# Designing a minibinder against a MoaD/ThiS family protein

The target is a MoaD/ThiS family protein from Xanthomonadaceae.

Target sequence: MDRKEDGAAASAPSLADVVVLIPSGLRRFTGQAGSVDVQAETVGQALRLISDQYPLLRTQMFAGDQQLRRFINVFLNSKDIRFLQQEQTPLRPQDVITILPAIAGG

Starting binder sequence: RRERLRRIFEEYSEKIFNSNPEESFKFLVEANDLLFDVLEEDDDVDEDDRDFASFLFEFLYSRHQRKLQ

The two are predicted to dock like this:
């Protein structure tokens, strides 16, 4: 009965196994982990999953209304997501997300 | 401290210039980490040194972005 509209198997589920790289300046908030494996559909989802797993990291990355802080740069592979689809940027298997806080924190 | 920041910049500017986009990104991340390490060695961070490091990183970031175009 439920098989009629499911012929589009080419549109795989968007969940992807990806790695989030944690820079040295933030590792004190992830128990010294330099990378975290997550399964997610978009960059934003991956970042939220990491923040749920590491509450101390969450406070460094997000403002109180769950907005990513402007001084946190996020790269998908080698590209700044500001030039992609921001938090909505879709993930593919074995993508690498890199979190890179800006130095100008004063 | 400023000389150490400058040497990191000079080294990584050359590495980024001579690399492909994927290698360039790796160098950009390494440079960012090294610049932060220099700034965090003392408890008393000088705002001028932080601004200088930020300026140097923006140059490295720019160079990397140019390789993506």
């Amino acid at each position: 009965m439920d098989r009629k509209e499911d012929g589009a198997a080419a549109s795989a589920p968007s969940l992807a196994d990806v790695v989030v790289l944690i820079p040295s300046g933030l590792r004190r908030f992830t128990g010294q982990a330099g990378s975290v494996d997550v399964q997610a559909e978009t960059v934003g989802q991956a970042l939220r999953l990491i923040s749920d797993q590491y509450p101390l990291l969450r406070t460094q990355m997000f403002a109180g209304d769950q907005q990513l802080r402007r001084f946190i740069n996020v790269f998908l592979n080698s590209k700044d997501i500001r030039f992609l689809q921001q938090e909505q940027t879709p993930l593919r298997p074995q993508d690498v997300i890199t979190i890179l806080p800006a130095i100008a924190g004063g | 401290r400023r000389e150490r920041l400058r040497r990191i910049f000079e080294e990584y500017s050359e590495k980024i210039f001579n690399s492909n986009p994927e290698e360039s990104f790796k160098f950009l991340v390494e440079a960012n980490d090294l610049l932060f390490d220099v700034l965090e060695e003392d408890d008393d961070v000088d705002e001028d040194d932080r601004d200088f490091a930020s300026f140097l990183f923006e140059f490295l970031y720019s160079r990397h972005q140019r390789k993506l175009q």

All structures and binding outcomes here are predictions from computer-generated interfaces, not measurements.

1. The binder replacements F36→M and Y61→D score about level with the starting design. On helix 2, M36 keeps phenylalanine's contact with target I103 but loses P101 and A102. On helix 3, D61 trades a hydrogen bond to target D80 for a like charge beside it. New salt bridges from binder D61 and E58 to target R82 may offset these costs. The starting design stays.

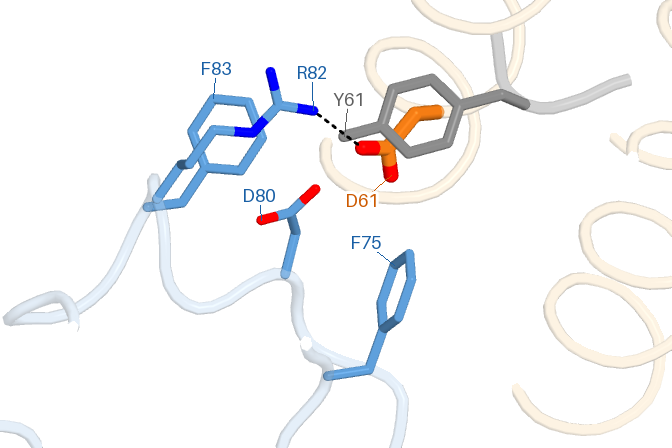
Y61→D near target F75, D80, R82 and F83, with the old side chain gray, the new one orange and target residues blue. Dashes in these pictures mark polar contacts in a single prediction; the text counts only contacts that most of the models share.

2. With D33→I and Q65→M, predicted binding is weaker. Binder D33 only grazes target P23 and S24, as Q65 does D80 and F83. The variant cannot be placed reliably on the target, and such slight original contacts do not explain why.

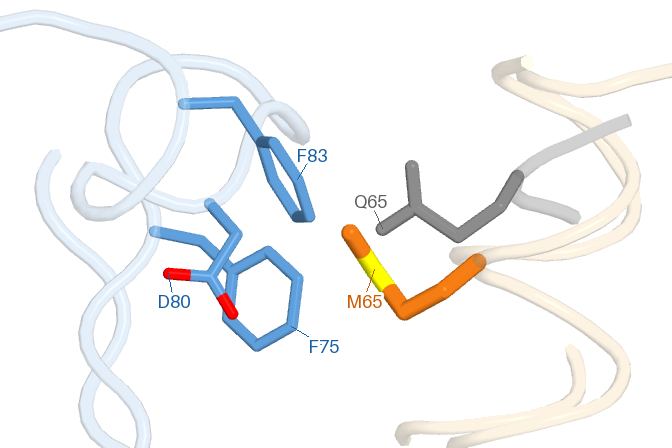
Q65→M beside target F75, D80 and F83.

3. The variant carrying F25→Y and A53→R scores far below the starting design. Binder F25 lies against target F75, N77, S78 and T98, while A53 just reaches I103. No dependable arrangement emerges, but the added hydroxyl could crowd the first site, and a long, charged arginine may suit the nonpolar I103 poorly.

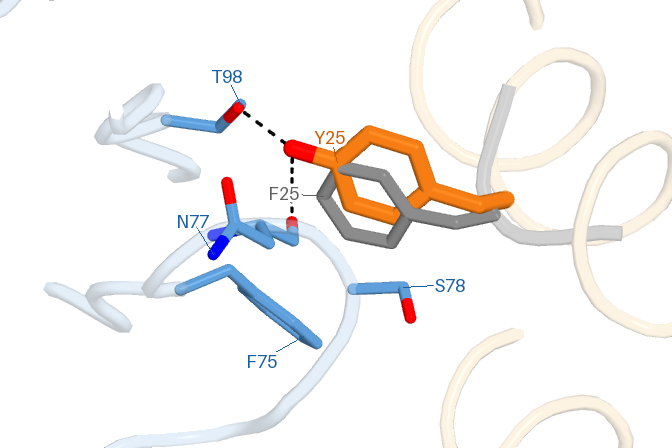
F25→Y with target F75, N77, S78 and T98.

4. Combining F25→M with Y61→F leaves predicted binding essentially unchanged. M25 retains target F75, S78 and T98, suggesting that this position needs no aromatic ring. F61 loses the hydrogen bond to target D80 but rests against F75, D80 and F83, which may compensate. Neither replacement is kept.

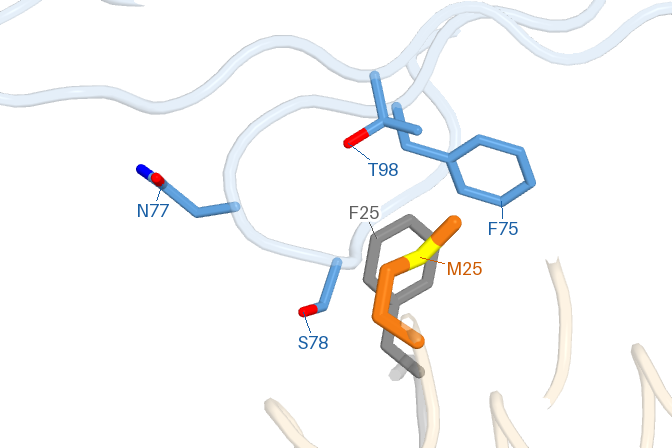
F25→M among target F75, N77, S78 and T98.

5. The pair D33→N and F36→N scores below the starting design. Binder F36 covers target P101, A102 and I103, a nonpolar stretch that a small amide would probably cover less well. The variant's placement is uncertain, however, and the removal of D33's charge may also matter.

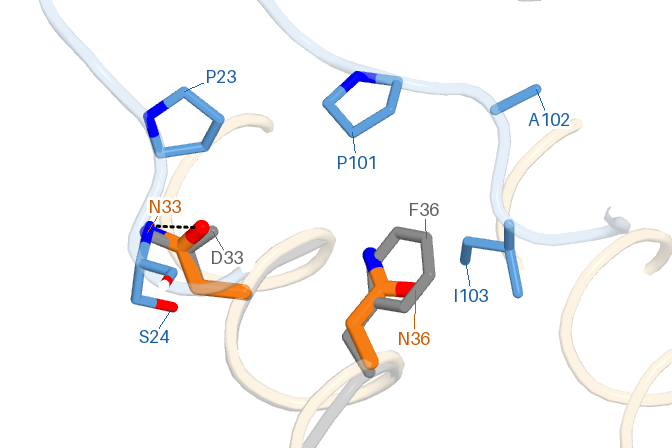
F36→N and D33→N near target P23, S24, P101, A102 and I103.

6. Predicted binding is much weaker with F25→W and D33→H. Again the model finds no trustworthy arrangement. Tryptophan may be too large for the site at target F75 and T98, which accepts phenylalanine and methionine, though histidine near target S24 could share responsibility.

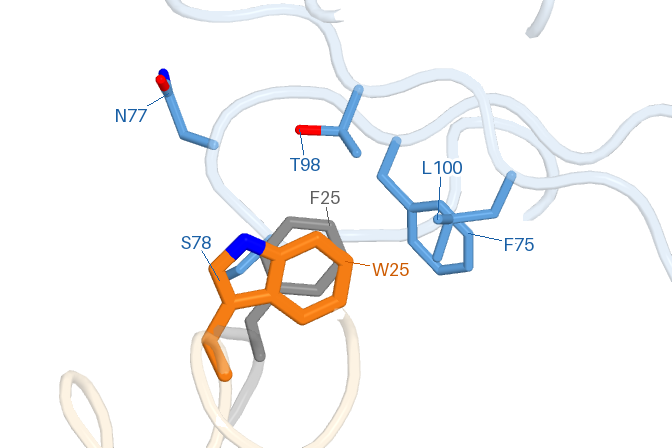
F25→W beside target F75, N77, S78, T98 and L100.

7. With N32→T and F57→Q, the variant scores far above the starting design. Binder T32 keeps its contact with target L100 but gives up asparagine's hydrogen bond to the P101 backbone. Where F57 offered only nonpolar contact with L100 and I103, Q57 hydrogen-bonds to the backbone of P101 and I103 and lies against A102 and I103. Binder L28 now reaches L100, and L39 and S54 reach I103. The glutamine amide plausibly satisfies exposed backbone groups in the target's tail, although neither replacement is tested alone. Both are carried forward in the best design so far.

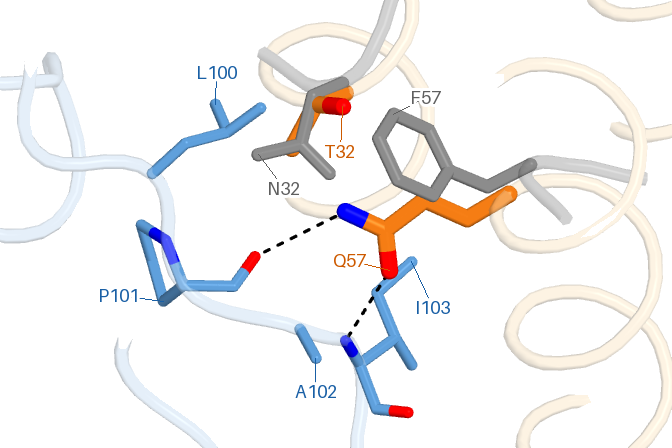
F57→Q and N32→T along target L100, P101, A102 and I103.

8. Introducing T32→D and F36→L makes predicted binding much weaker. D32 still touches target L100, but sets a charge against that hydrophobic side chain. L36 holds target I103 and loses P101, and binder A53 also loses I103. Partly burying a carboxylate and thinning the nonpolar cover could both be costly.

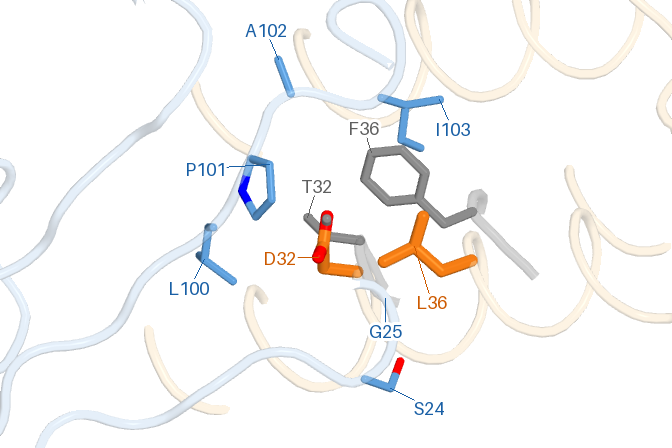
F36→L and T32→D near target S24, G25 and L100 through I103.

9. The replacements L39→W and R50→F score below the best design so far. F50 extends arginine's contact with target A104 to include I103 and G105, but W39 makes no lasting contact where leucine met I103. Broader contact along the tail apparently does not make up for the displaced leucine.

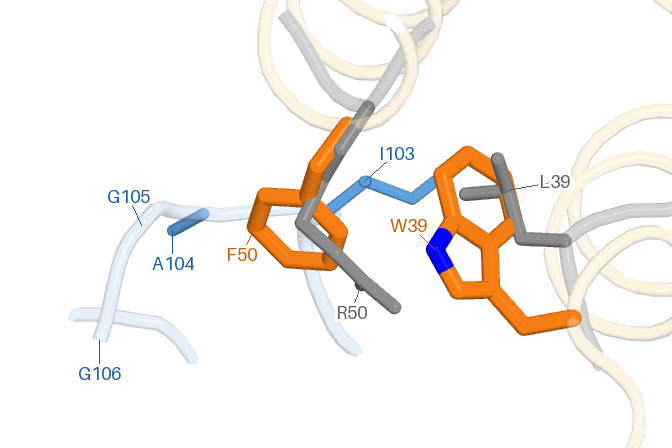
R50→F and L39→W beside target I103, A104, G105 and G106.

10. Together, L35→M and F36→W score far below the best design so far. M35 still meets target I103, while W36 touches G25 and I103 and leaves P101. A new salt bridge between binder E40 and target R28 does not rescue the variant. The larger ring may fit the tail less closely, though methionine could also contribute.

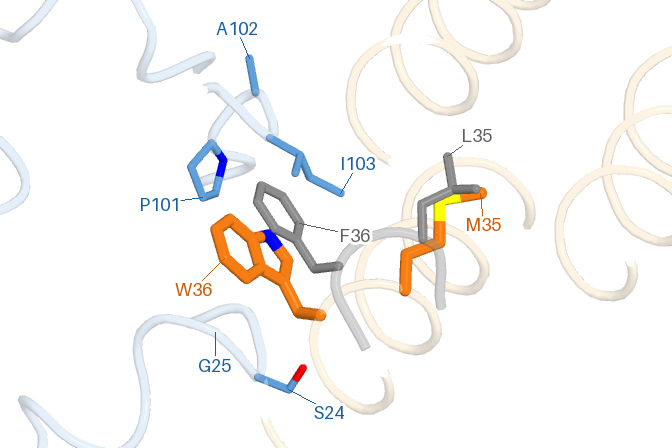
F36→W and L35→M near target S24, G25, P101, A102 and I103.

11. For F36→T with Q65→L, predicted binding is much weaker. The short T36 only brushes target G25 and I103, and binder L39 and L68 lose I103 and K79, respectively. Position 65 makes only marginal contact before and after, so losing phenylalanine's nonpolar surface is the likelier cause.

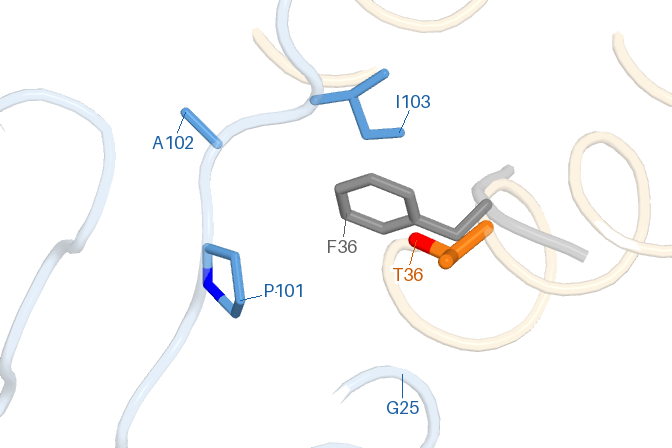
F36→T facing target G25, P101, A102 and I103.

12. The variant with S54→A and Q57→L scores far below the best design so far. Binder S54 hydrogen-bonds to the backbone of target I103, and Q57 to that of P101 and I103. Alanine and leucine preserve the nonpolar contacts but cannot form these bonds, and binder L35 and A53 also slip away from I103. This suggests that the tail needs polar partners as well as hydrophobic cover.

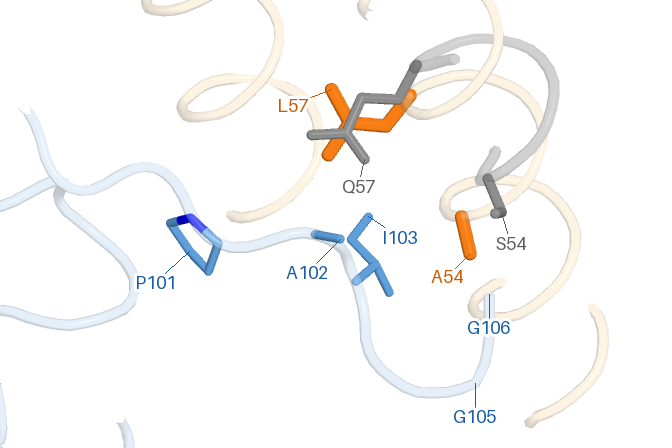
Q57→L and S54→A beside target P101, A102, I103, G105 and G106.

13. Making E47→I and D51→S has little effect on predicted binding. Binder position 47 stays clear of the target, and S51 skims G105 and G106 much as aspartate skimmed G105. Both seem peripheral, and neither replacement is retained.

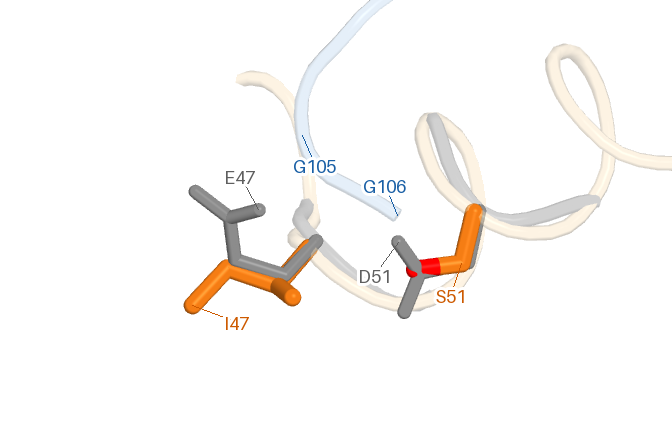
D51→S and E47→I with target G105 and G106.

14. Predicted binding is much stronger with F25→L and D51→R. L25 keeps target F75 and T98 while releasing the polar N77 and S78, and binder L68 now reaches S78. The compact leucine may let the helices settle more closely. R51 has no persistent target contact, although swapping a negative charge for a positive one near the target's C-terminus could help at a distance. Their shares cannot be separated, and both enter the best design so far.

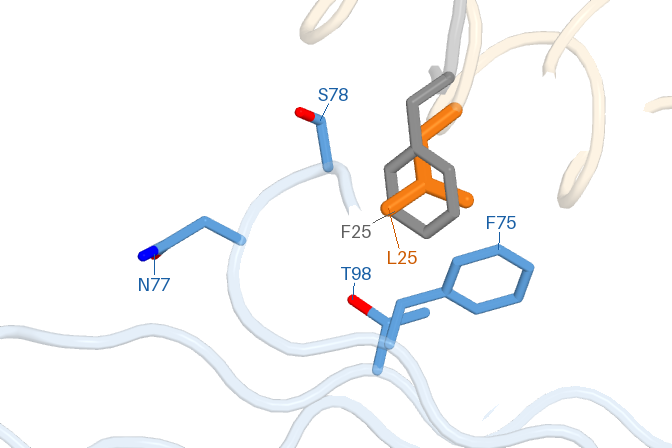
F25→L among target F75, N77, S78 and T98.

15. The combination S54→A and Q65→Y scores on a par with the best design so far. A54 loses serine's hydrogen bond to target I103 but touches I103 and A104, while binder R50 takes over bonding to the I103 backbone. Y65 makes firmer contact with target F83 than glutamine does, without a net benefit. The variant is set aside.

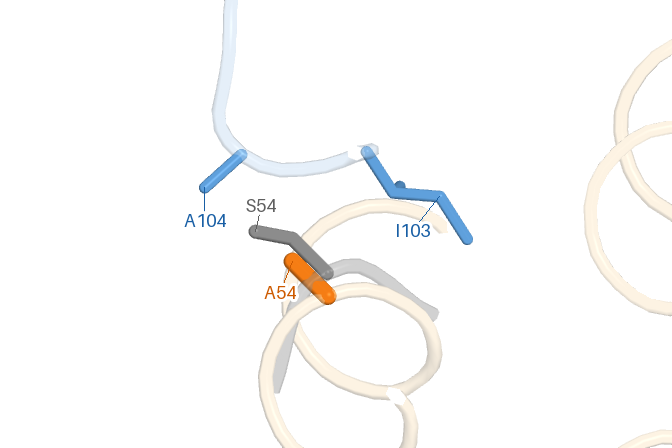
S54→A next to target I103 and A104.

16. With L28→N and L35→Y, the variant scores far below the best design so far. The polar N28 scarcely reaches target L100, which leucine covered. Y35 maintains contact with target I103, but binder S54 loses its bond to that residue's backbone. Uncovering L100 and crowding the tail are both plausible causes.

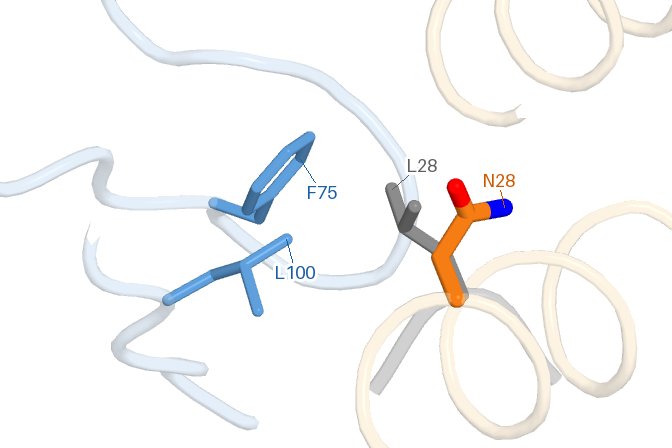
L28→N near target F75 and L100.

17. The replacements L25→F and A53→I give much weaker predicted binding. F25 regains target S78, while binder L68 loses it and D33 loses its packing against S24. I53 touches target I103 as alanine does, but with more bulk. The result fits a preference for leucine at 25, although crowding at 53 could also explain it.

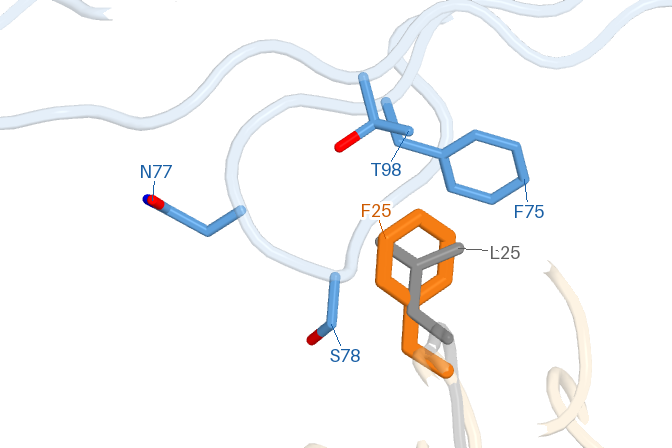
L25→F with target F75, N77, S78 and T98.

18. Pairing L5→I with S54→A leaves predicted binding about the same. Binder position 5, on helix 1, lies away from the target. A54 again touches target I103 and A104, and binder R50 again supplies the backbone bond. Serine therefore appears dispensable, which points to Q57→L as the likelier source of the loss in variant 12. Neither replacement is adopted.

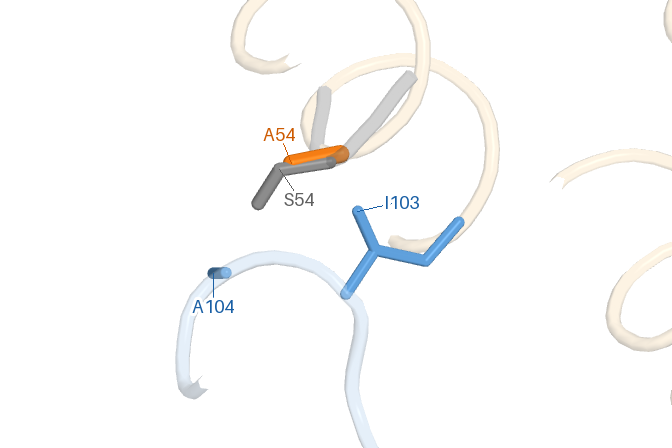
S54→A against target I103 and A104.

The best design overall is variant 14, which carries F25→L, N32→T, D51→R and F57→Q. It scores far above the starting design, and its interface is modelled with confidence.

Final binder sequence: RRERLRRIFEEYSEKIFNSNPEESLKFLVEATDLLFDVLEEDDDVDEDDRRFASFLQEFLYSRHQRKLQ

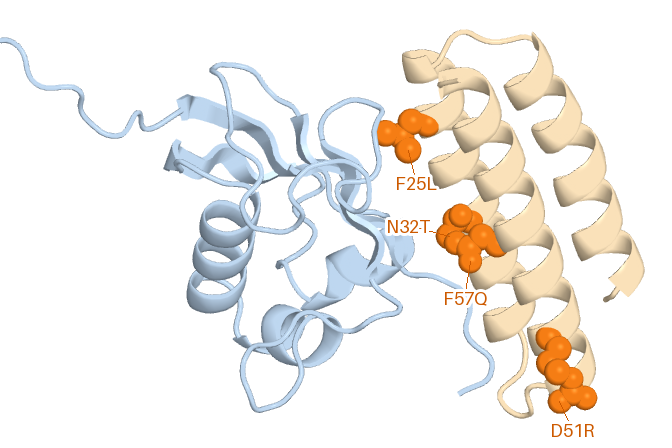
The final complex, with the target pale blue, the binder pale orange and side chains that differ from the start as orange spheres.

The predictions favor a binder that surrounds the nonpolar side chains of the target's tail while hydrogen-bonding to its backbone. Binder L28, V29 and an uncharged T32 cover target L100. F36 covers P101 and I103, and L35, L39 and a small A53 complete the enclosure of I103. Q57 supplies backbone bonds to P101 and I103, supported by S54, where alanine also serves.

Beside the tail, the predictions favor a medium-sized hydrophobic residue at binder position 25, with leucine against target F75 and T98. At the edges, binder D33 bonds to target S24, Y61 to D80 and R82, and H64 to the S78 backbone, while L68 rests against S78 and K79. Position 61 tolerates some variation, and the role of R51 remains unresolved.

Since the replacements come in pairs, the cautions are inferences. The predictions argue against tyrosine or tryptophan at binder position 25, asparagine at 28, a negative charge at 32, small polar residues or tryptophan at 36, added bulk at 35, 39 or 53, and a purely hydrophobic side chain at 57.